Side-chain substitutions in a nanobody against a biotin/lipoyl-containing protein

The target was a biotin/lipoyl-containing protein from Actinomycetes.

Target sequence: MKNEVVVPELGEGVTDGFVVVWLKEVGETIDAGEGLVEVMTDKANVEVPAPSSGTLAEILVEADMRVKVGQTLAVIDSSS

Starting nanobody, numbered sequentially along the chain: QVQLVESGGGLAQAGGSLRLSCAASGRTSSILVIAWFRQPPGKEREFVAAGFWRSGNTYYADSVKGRFTISRDNAKNTVYLQMNSLKPEDTAVYYCAAIVDRGGKRRSWYDYWGQGTQVTVSS

Backbone model:
């Protein structure tokens, strides 16, 4: 099963930010709740957690790229 | 492990220009982002502009877009904020800040901060 990692709410009145750094690599096993990527806004630096356990299958947005709330950042493969 | 020192602040007239410098020293190879923030009198500190160290990509607050330009001299490990078309509302203490590659949890918004430089714009 593939689960999308999306940009969460980034704070009141904040609609976008940008990717600072990925904390995991493609192919790495992850647990639900682990930090995957840091997103910076004009108000906060937000660590985006894994929505599910599995393997980080794909990174869709590279570091330093602009993102919006709800945008898909990555795919987790939670089925073997 | 990174030190940041701002300079170039001062007094300007509305419509004028200033250029701020943020000199980085220490483990500068770990820097991912250098950003400028400002704190106007009696207000919360606010984001101004950011530059990604390696790619050179930039990001600006809407209030300064088109007037301010962030740039970098890689040979000097220095980031500049060129401030044009200055307005009285640009009056603030300006700070540079850095995000570095730590490989772990962050305890704060940015990892390192400079001491600040005062910019005053008179009408």
């Amino acid at each position: 099963m593939k689960n999308e990692v999306v940009v969460p709410e980034l704070g009141e009145g904040v609609t976008d930010g940008f990717v600072v750094v990925w904390l995991k690599e493609v192919g790495e096993t992850i647990d639900a709740g682990e930090g995957l990527v840091e997103v910076m806004t004009d108000k906060a630096n937000v660590e985006v957690p894994a929505p599910s356990s599995g393997t980080l299958a794909e990174i869709l947005v590279e570091a330093d790229m602009r993102v919006k709330v709800g945008q898909t950042l990555a795919v987790i493969d939670s089925s073997s | 492990q990174v030190q940041l020192v701002e300079s170039g602040g001062g007094l300007a007239q509305a419509g004028g220009s200033l250029r701020l410098s943020c000199a980085a020293s220490g483990r500068t190879s770990s820097i991912l982002v250098i950003a400028w923030f400002r704190q106007p009198p009696g207000k919360e500190r606010e984001f101004v502009a950011a530059g990604f160290w390696r790619s050179g990509n930039t990001y600006y607050a809407d209030s300064v877009k088109g007037r301010f330009t962030i740039s970098r001299d890689n040979a000097k490990n220095t980031v500049y904020l060129q401030m044009n078309s200055l307005k009285p509302e640009d009056t603030a203490v300006y700070y540079c800040a850095a995000i570095v590659d730590r490989g772990g949890k962050r305890r704060s918004w940015y990892d390192y901060w400079g001491q600040g430089t005062q910019v005053t714009v008179s009408s």

All structures and effects on binding described here were computed, and none was measured.

Design 1, A50F/F52L/S55K, came out behind the starting nanobody in the prediction. In CDR2, Phe52 had packed against the target's Phe18 and Asp64, Ser55 had hydrogen-bonded to Asp64, and Ala50 had grazed Phe18 and Met40. The variant could not be placed reliably, leaving the responsible substitution unknown. The starting sequence remained the reference.

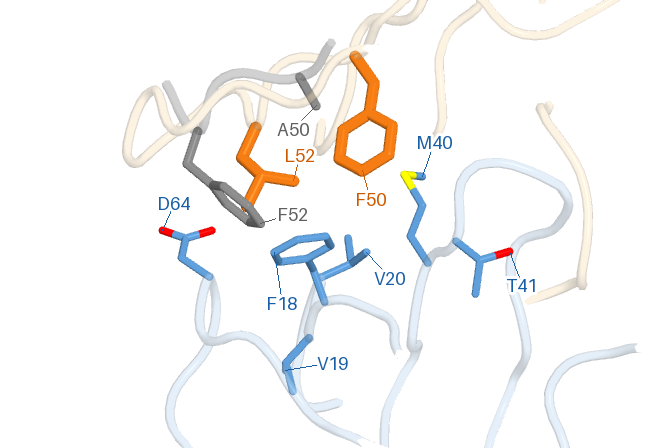
F52L and A50F near the target's Phe18, Met40 and Asp64, with old side chains gray, new ones orange and target residues blue. Only one of the repeated predictions is pictured each time, with dashes for its possible hydrogen bonds; the discussion ignores those that don't recur across predictions.

Design 2, A50Q/N57S/G104N, left predicted binding about the same and was not kept. Gln50 packed against the target's Phe18 and Ser57 hydrogen-bonded to its Asp64, improving on glancing contacts, while position 104 still had no steady partner. However, the binder's Leu32 lost the target's Val21, and the salt bridge to the target's Glu38 merely passed from Arg106 to Arg107. Gains and losses may have cancelled.

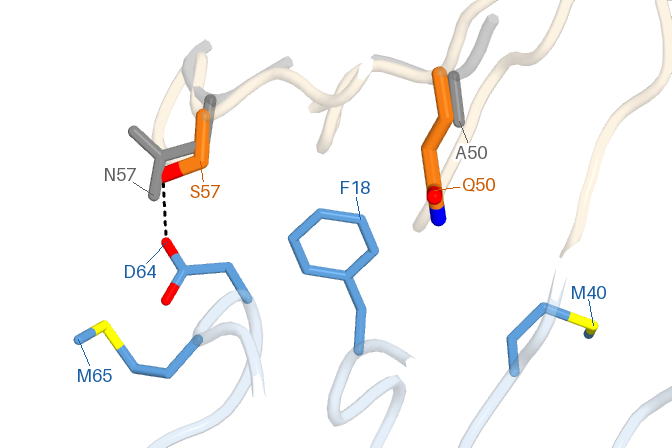
N57S and A50Q near the target's Phe18, Met40 and Asp64.

With design 3, Y59W/S108N/Y110F, the modelled interaction got stronger. Tyr59 in CDR2 had lain against the target's Phe18 and Arg66; tryptophan kept Phe18 and traded Arg66 for Met40, Thr41 and Asp42. In CDR3, Phe110 packed on the target's Met40 as tyrosine had, Asn108 brushed its Ala44 and Asn45, and Arg107 took over its Glu38 from Arg106. The broader indole ring plausibly covered more nonpolar surface, though its contribution was not isolated. This design became the reference.

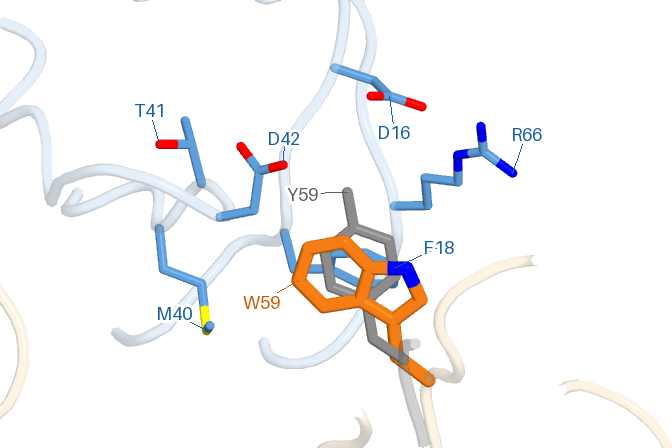
Y59W beside the target's Phe18, Met40, Thr41, Asp42 and Arg66.

Design 4, F52Y/R106T, was less likely to bind, by the model, and had no dependable pose. The reference's Phe52 sat against the target's Phe18, Met40 and Asp64, and its Arg106 formed a salt bridge with the target's Glu47. Adding a hydroxyl in a largely nonpolar spot or removing the positive charge could each have been costly.

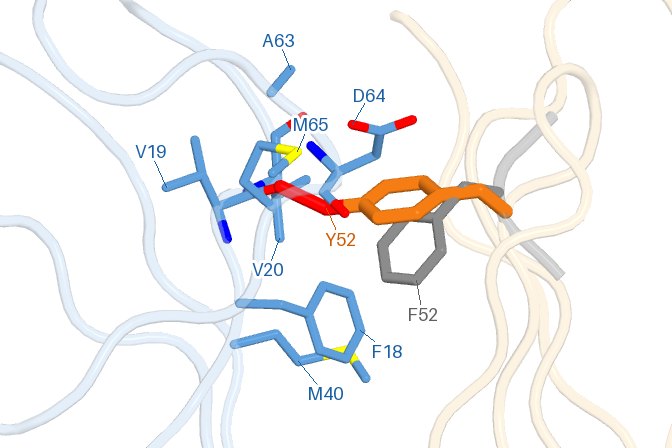
F52Y near the target's Phe18, Met40 and Asp64.

Design 5, S55A/N108L, was expected to hurt binding. Alanine lacks the hydroxyl with which Ser55 hydrogen-bonded to the target's Asp64, while leucine replaced a polar residue at the fringe of the interface. The lost hydroxyl was a reasonable suspect, but no trustworthy complex emerged to support this.

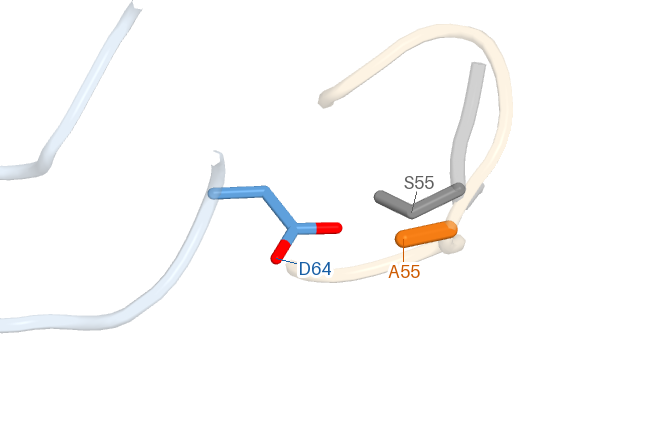
S55A beside the target's Asp64.

The modelled interaction got much weaker in design 6, F110L, and the pose became uncertain. Phe110 had rested on the target's Met40, as tyrosine did before it. Since leucine is also hydrophobic, the result suggested a need for the reach and flat face of an aromatic ring, which suits methionine's polarizable sulfur.

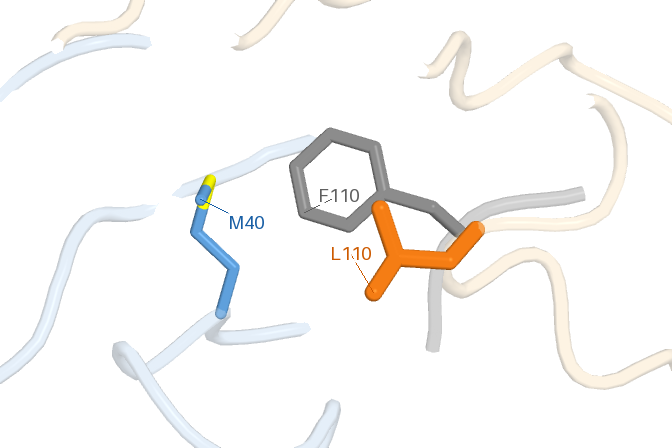
F110L, laid onto the earlier design's pose, beside the target's Met40.

Design 7, L32G, fell far behind in the prediction, with no settled binding position. Leu32 in CDR1 had packed against the target's Val20. Glycine removed that hydrophobic side chain and may also have loosened the loop.

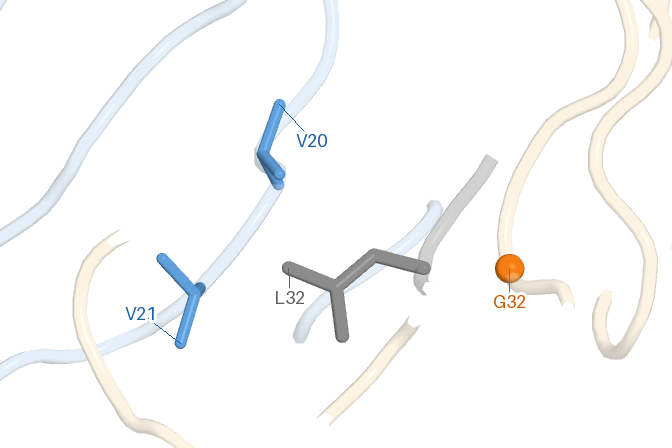
L32G near the target's Val20 and Val21.

Design 8, F52T/S55T, was predicted to diminish binding. Thr52 still touched the target's Asp64 but no longer reached Phe18 or Met40. Thr55 retained the side-chain hydrogen bond to Asp64 without the backbone one, and the binder's Trp109 lost the target's Asp42. The missing aromatic packing seemed the likelier cause.

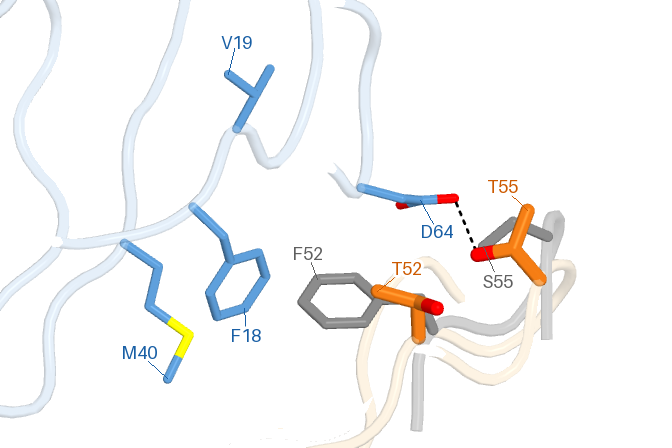
F52T and S55T near the target's Phe18, Met40 and Asp64.

By the model, design 9, I99G/R107L, was far less likely to bind. In CDR3, Ile99 had packed on the target's Val20 and Met40, and Arg107 had paired with its Glu38. Hydrophobic bulk and a complementary charge were removed together, and without a credible pose their shares could not be separated.

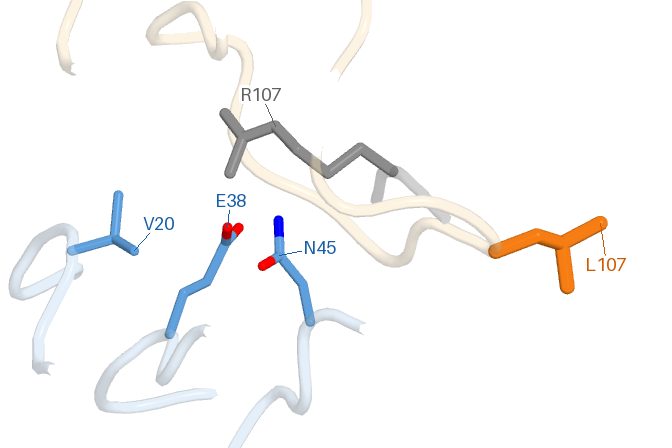
R107L, laid onto the earlier design's pose, near the target's Val20, Glu38 and Asn45.

Design 10, I99F/R106N, came out behind in the prediction and could not be positioned with confidence. Phenylalanine may have fitted poorly where the branched Ile99 met the target's Val20 and Met40. Alternatively, neutral Asn106 could not replace the salt bridge to the target's Glu47.

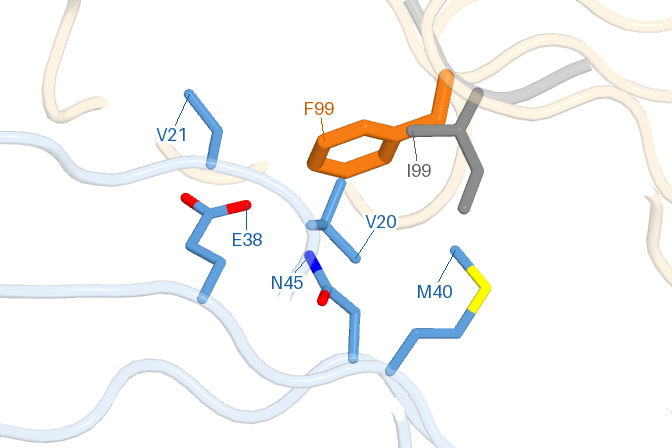
I99F near the target's Val20, Val21 and Met40.

Design 11, N108D, made little difference to the modelled interaction and was not kept. Like asparagine, aspartate only skimmed the target's Asn45, suggesting a peripheral position. The binder's Arg106 switched from the target's Glu47 to Glu38, and its Ile99 lost the target's Met40.

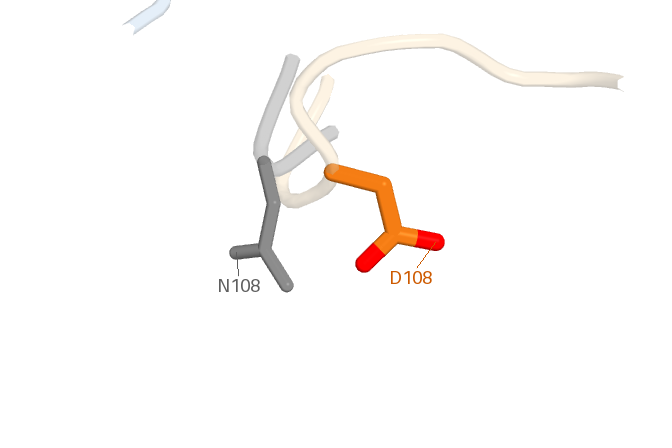
N108D, with no target residue close enough to be drawn.

For design 12, F52Y/W59N, the modelled interaction was weaker and the pose unresolved. Both original rings had packed on the target's Phe18 and Met40. The added hydroxyl at 52 and the small amide at 59 probably suited that nonpolar patch less well, although neither was tested alone.

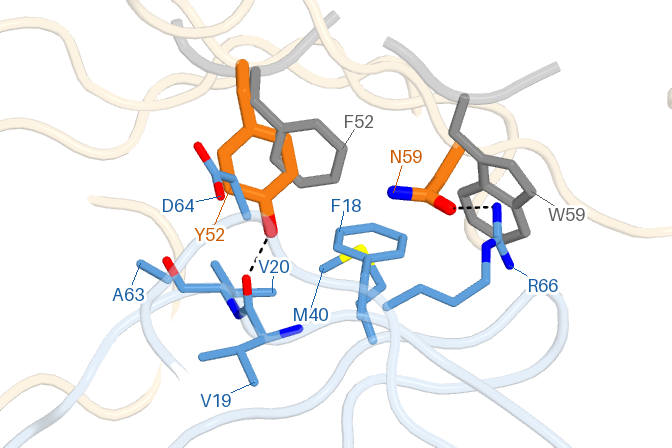
F52Y and W59N near the target's Phe18, Met40 and Asp64.

Design 13, V33K, was predicted to diminish binding sharply. Val33 in CDR1 had packed on the target's Met40. No reliable complex was found, but a long, charged lysine would presumably be hard to bury in the space of a valine.

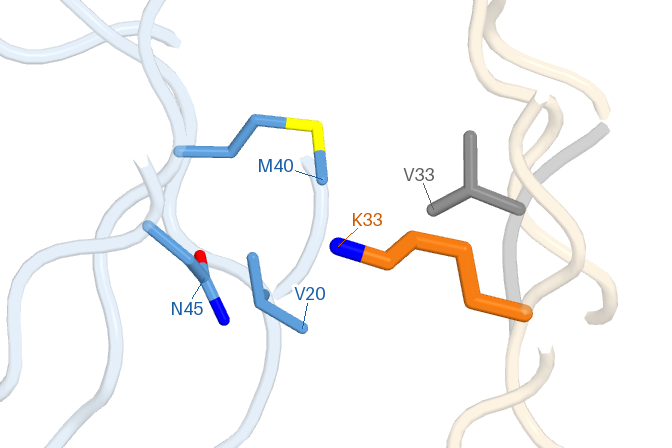
V33K near the target's Val20, Met40 and Asn45.

Design 14, W109Y, came out ahead in the prediction and became the reference. Trp109 in CDR3 had packed along the target's Asp42, Lys43 and Ala44, with a backbone hydrogen bond to Asn45. Tyrosine kept that bond, packed on Lys43, Ala44 and Asn45, and added hydrogen bonds to the backbone of Thr41, Asp42 and Lys43. Its hydroxyl, able both to donate and to accept, appeared to suit this target loop, outweighing a renewed loss of the contact between the binder's Ile99 and the target's Met40.

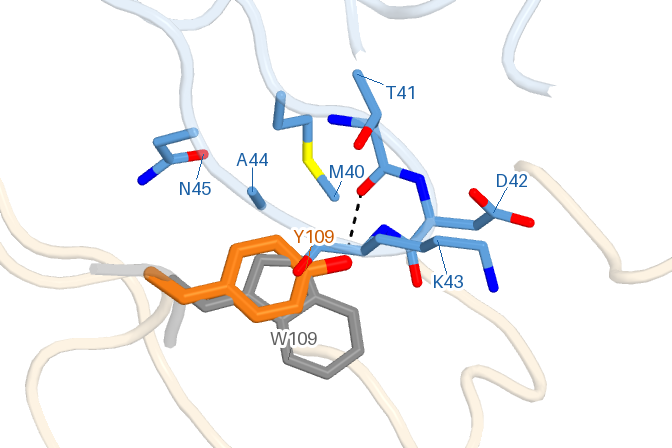
W109Y beside the target's Thr41, Asp42, Lys43, Ala44 and Asn45.

Design 15, S55T/D101T, was predicted to boost binding and replaced the reference. Thr55 preserved serine's packing and hydrogen bonds with the target's Asp64, and position 101 had no steady contact before or after. The gains lay next door: the binder's Arg54 hydrogen-bonded to the backbone of the target's Ala63, and its Arg102 packed on the target's Leu23 and paired with Glu38. Removing a negative charge may have freed Arg102 or eased repulsion from the acidic target, but neither substitution could be credited alone.

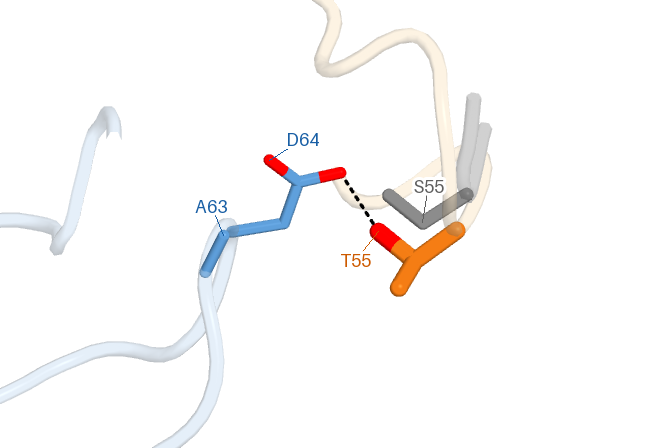
S55T beside the target's Ala63 and Asp64.

Design 16, V33F/F52W/R106S, was expected to hurt binding greatly, and its placement was unreliable. It enlarged two side chains that had packed on the target's Met40 and removed the arginine paired with its Glu47. Crowding, the lost charge or both could have been responsible.

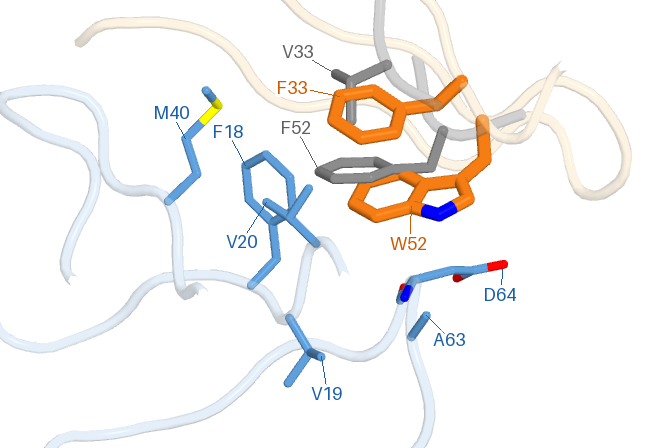
F52W and V33F near the target's Phe18, Val20, Met40 and Asp64.

The best overall was design 15, carrying S55T/Y59W/D101T/S108N/W109Y/Y110F. It came out far ahead of the starting nanobody in the prediction, with moderate confidence in the modelled interface.

Final sequence: QVQLVESGGGLAQAGGSLRLSCAASGRTSSILVIAWFRQPPGKEREFVAAGFWRTGNTWYADSVKGRFTISRDNAKNTVYLQMNSLKPEDTAVYYCAAIVTRGGKRRNYFDYWGQGTQVTVSS

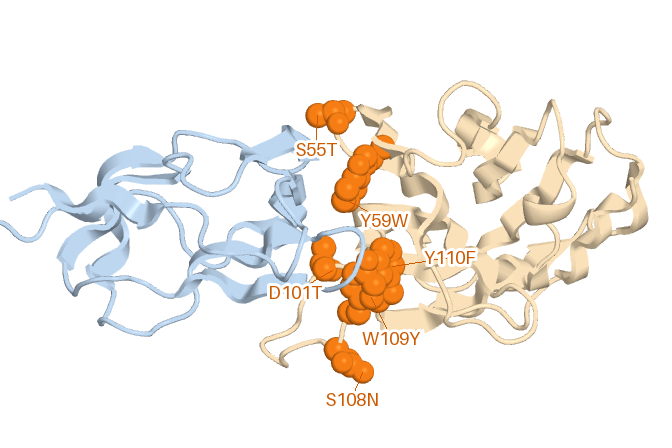
The whole final complex, with the target pale blue, the binder pale orange and side chains that differ from the start as orange spheres.

The predictions favored a close-fitting hydrophobic cover over the target's Phe18, Val20, Val21 and Met40, with aromatic rings from the binder's Phe52, Trp59 and Phe110 and aliphatic chains from Leu32, Val33 and Ile99. Around it, they favored Tyr109 against the backbone of the target's Thr41–Asn45 stretch, framework Phe47 on its Asp42, and a small hydroxyl side chain at 55 facing its Asp64. The binder's Arg102, Arg106 and Arg107 complemented the target's Glu38 and Glu47, and Arg54 its Glu62.

The changes most clearly disfavored were glycine at 32, lysine at 33 and leucine at 110, each tested alone. Every design that replaced Phe52, Ile99, Arg106 or Arg107 also fell behind, though always alongside other substitutions, so the predictions more tentatively favored leaving those residues intact.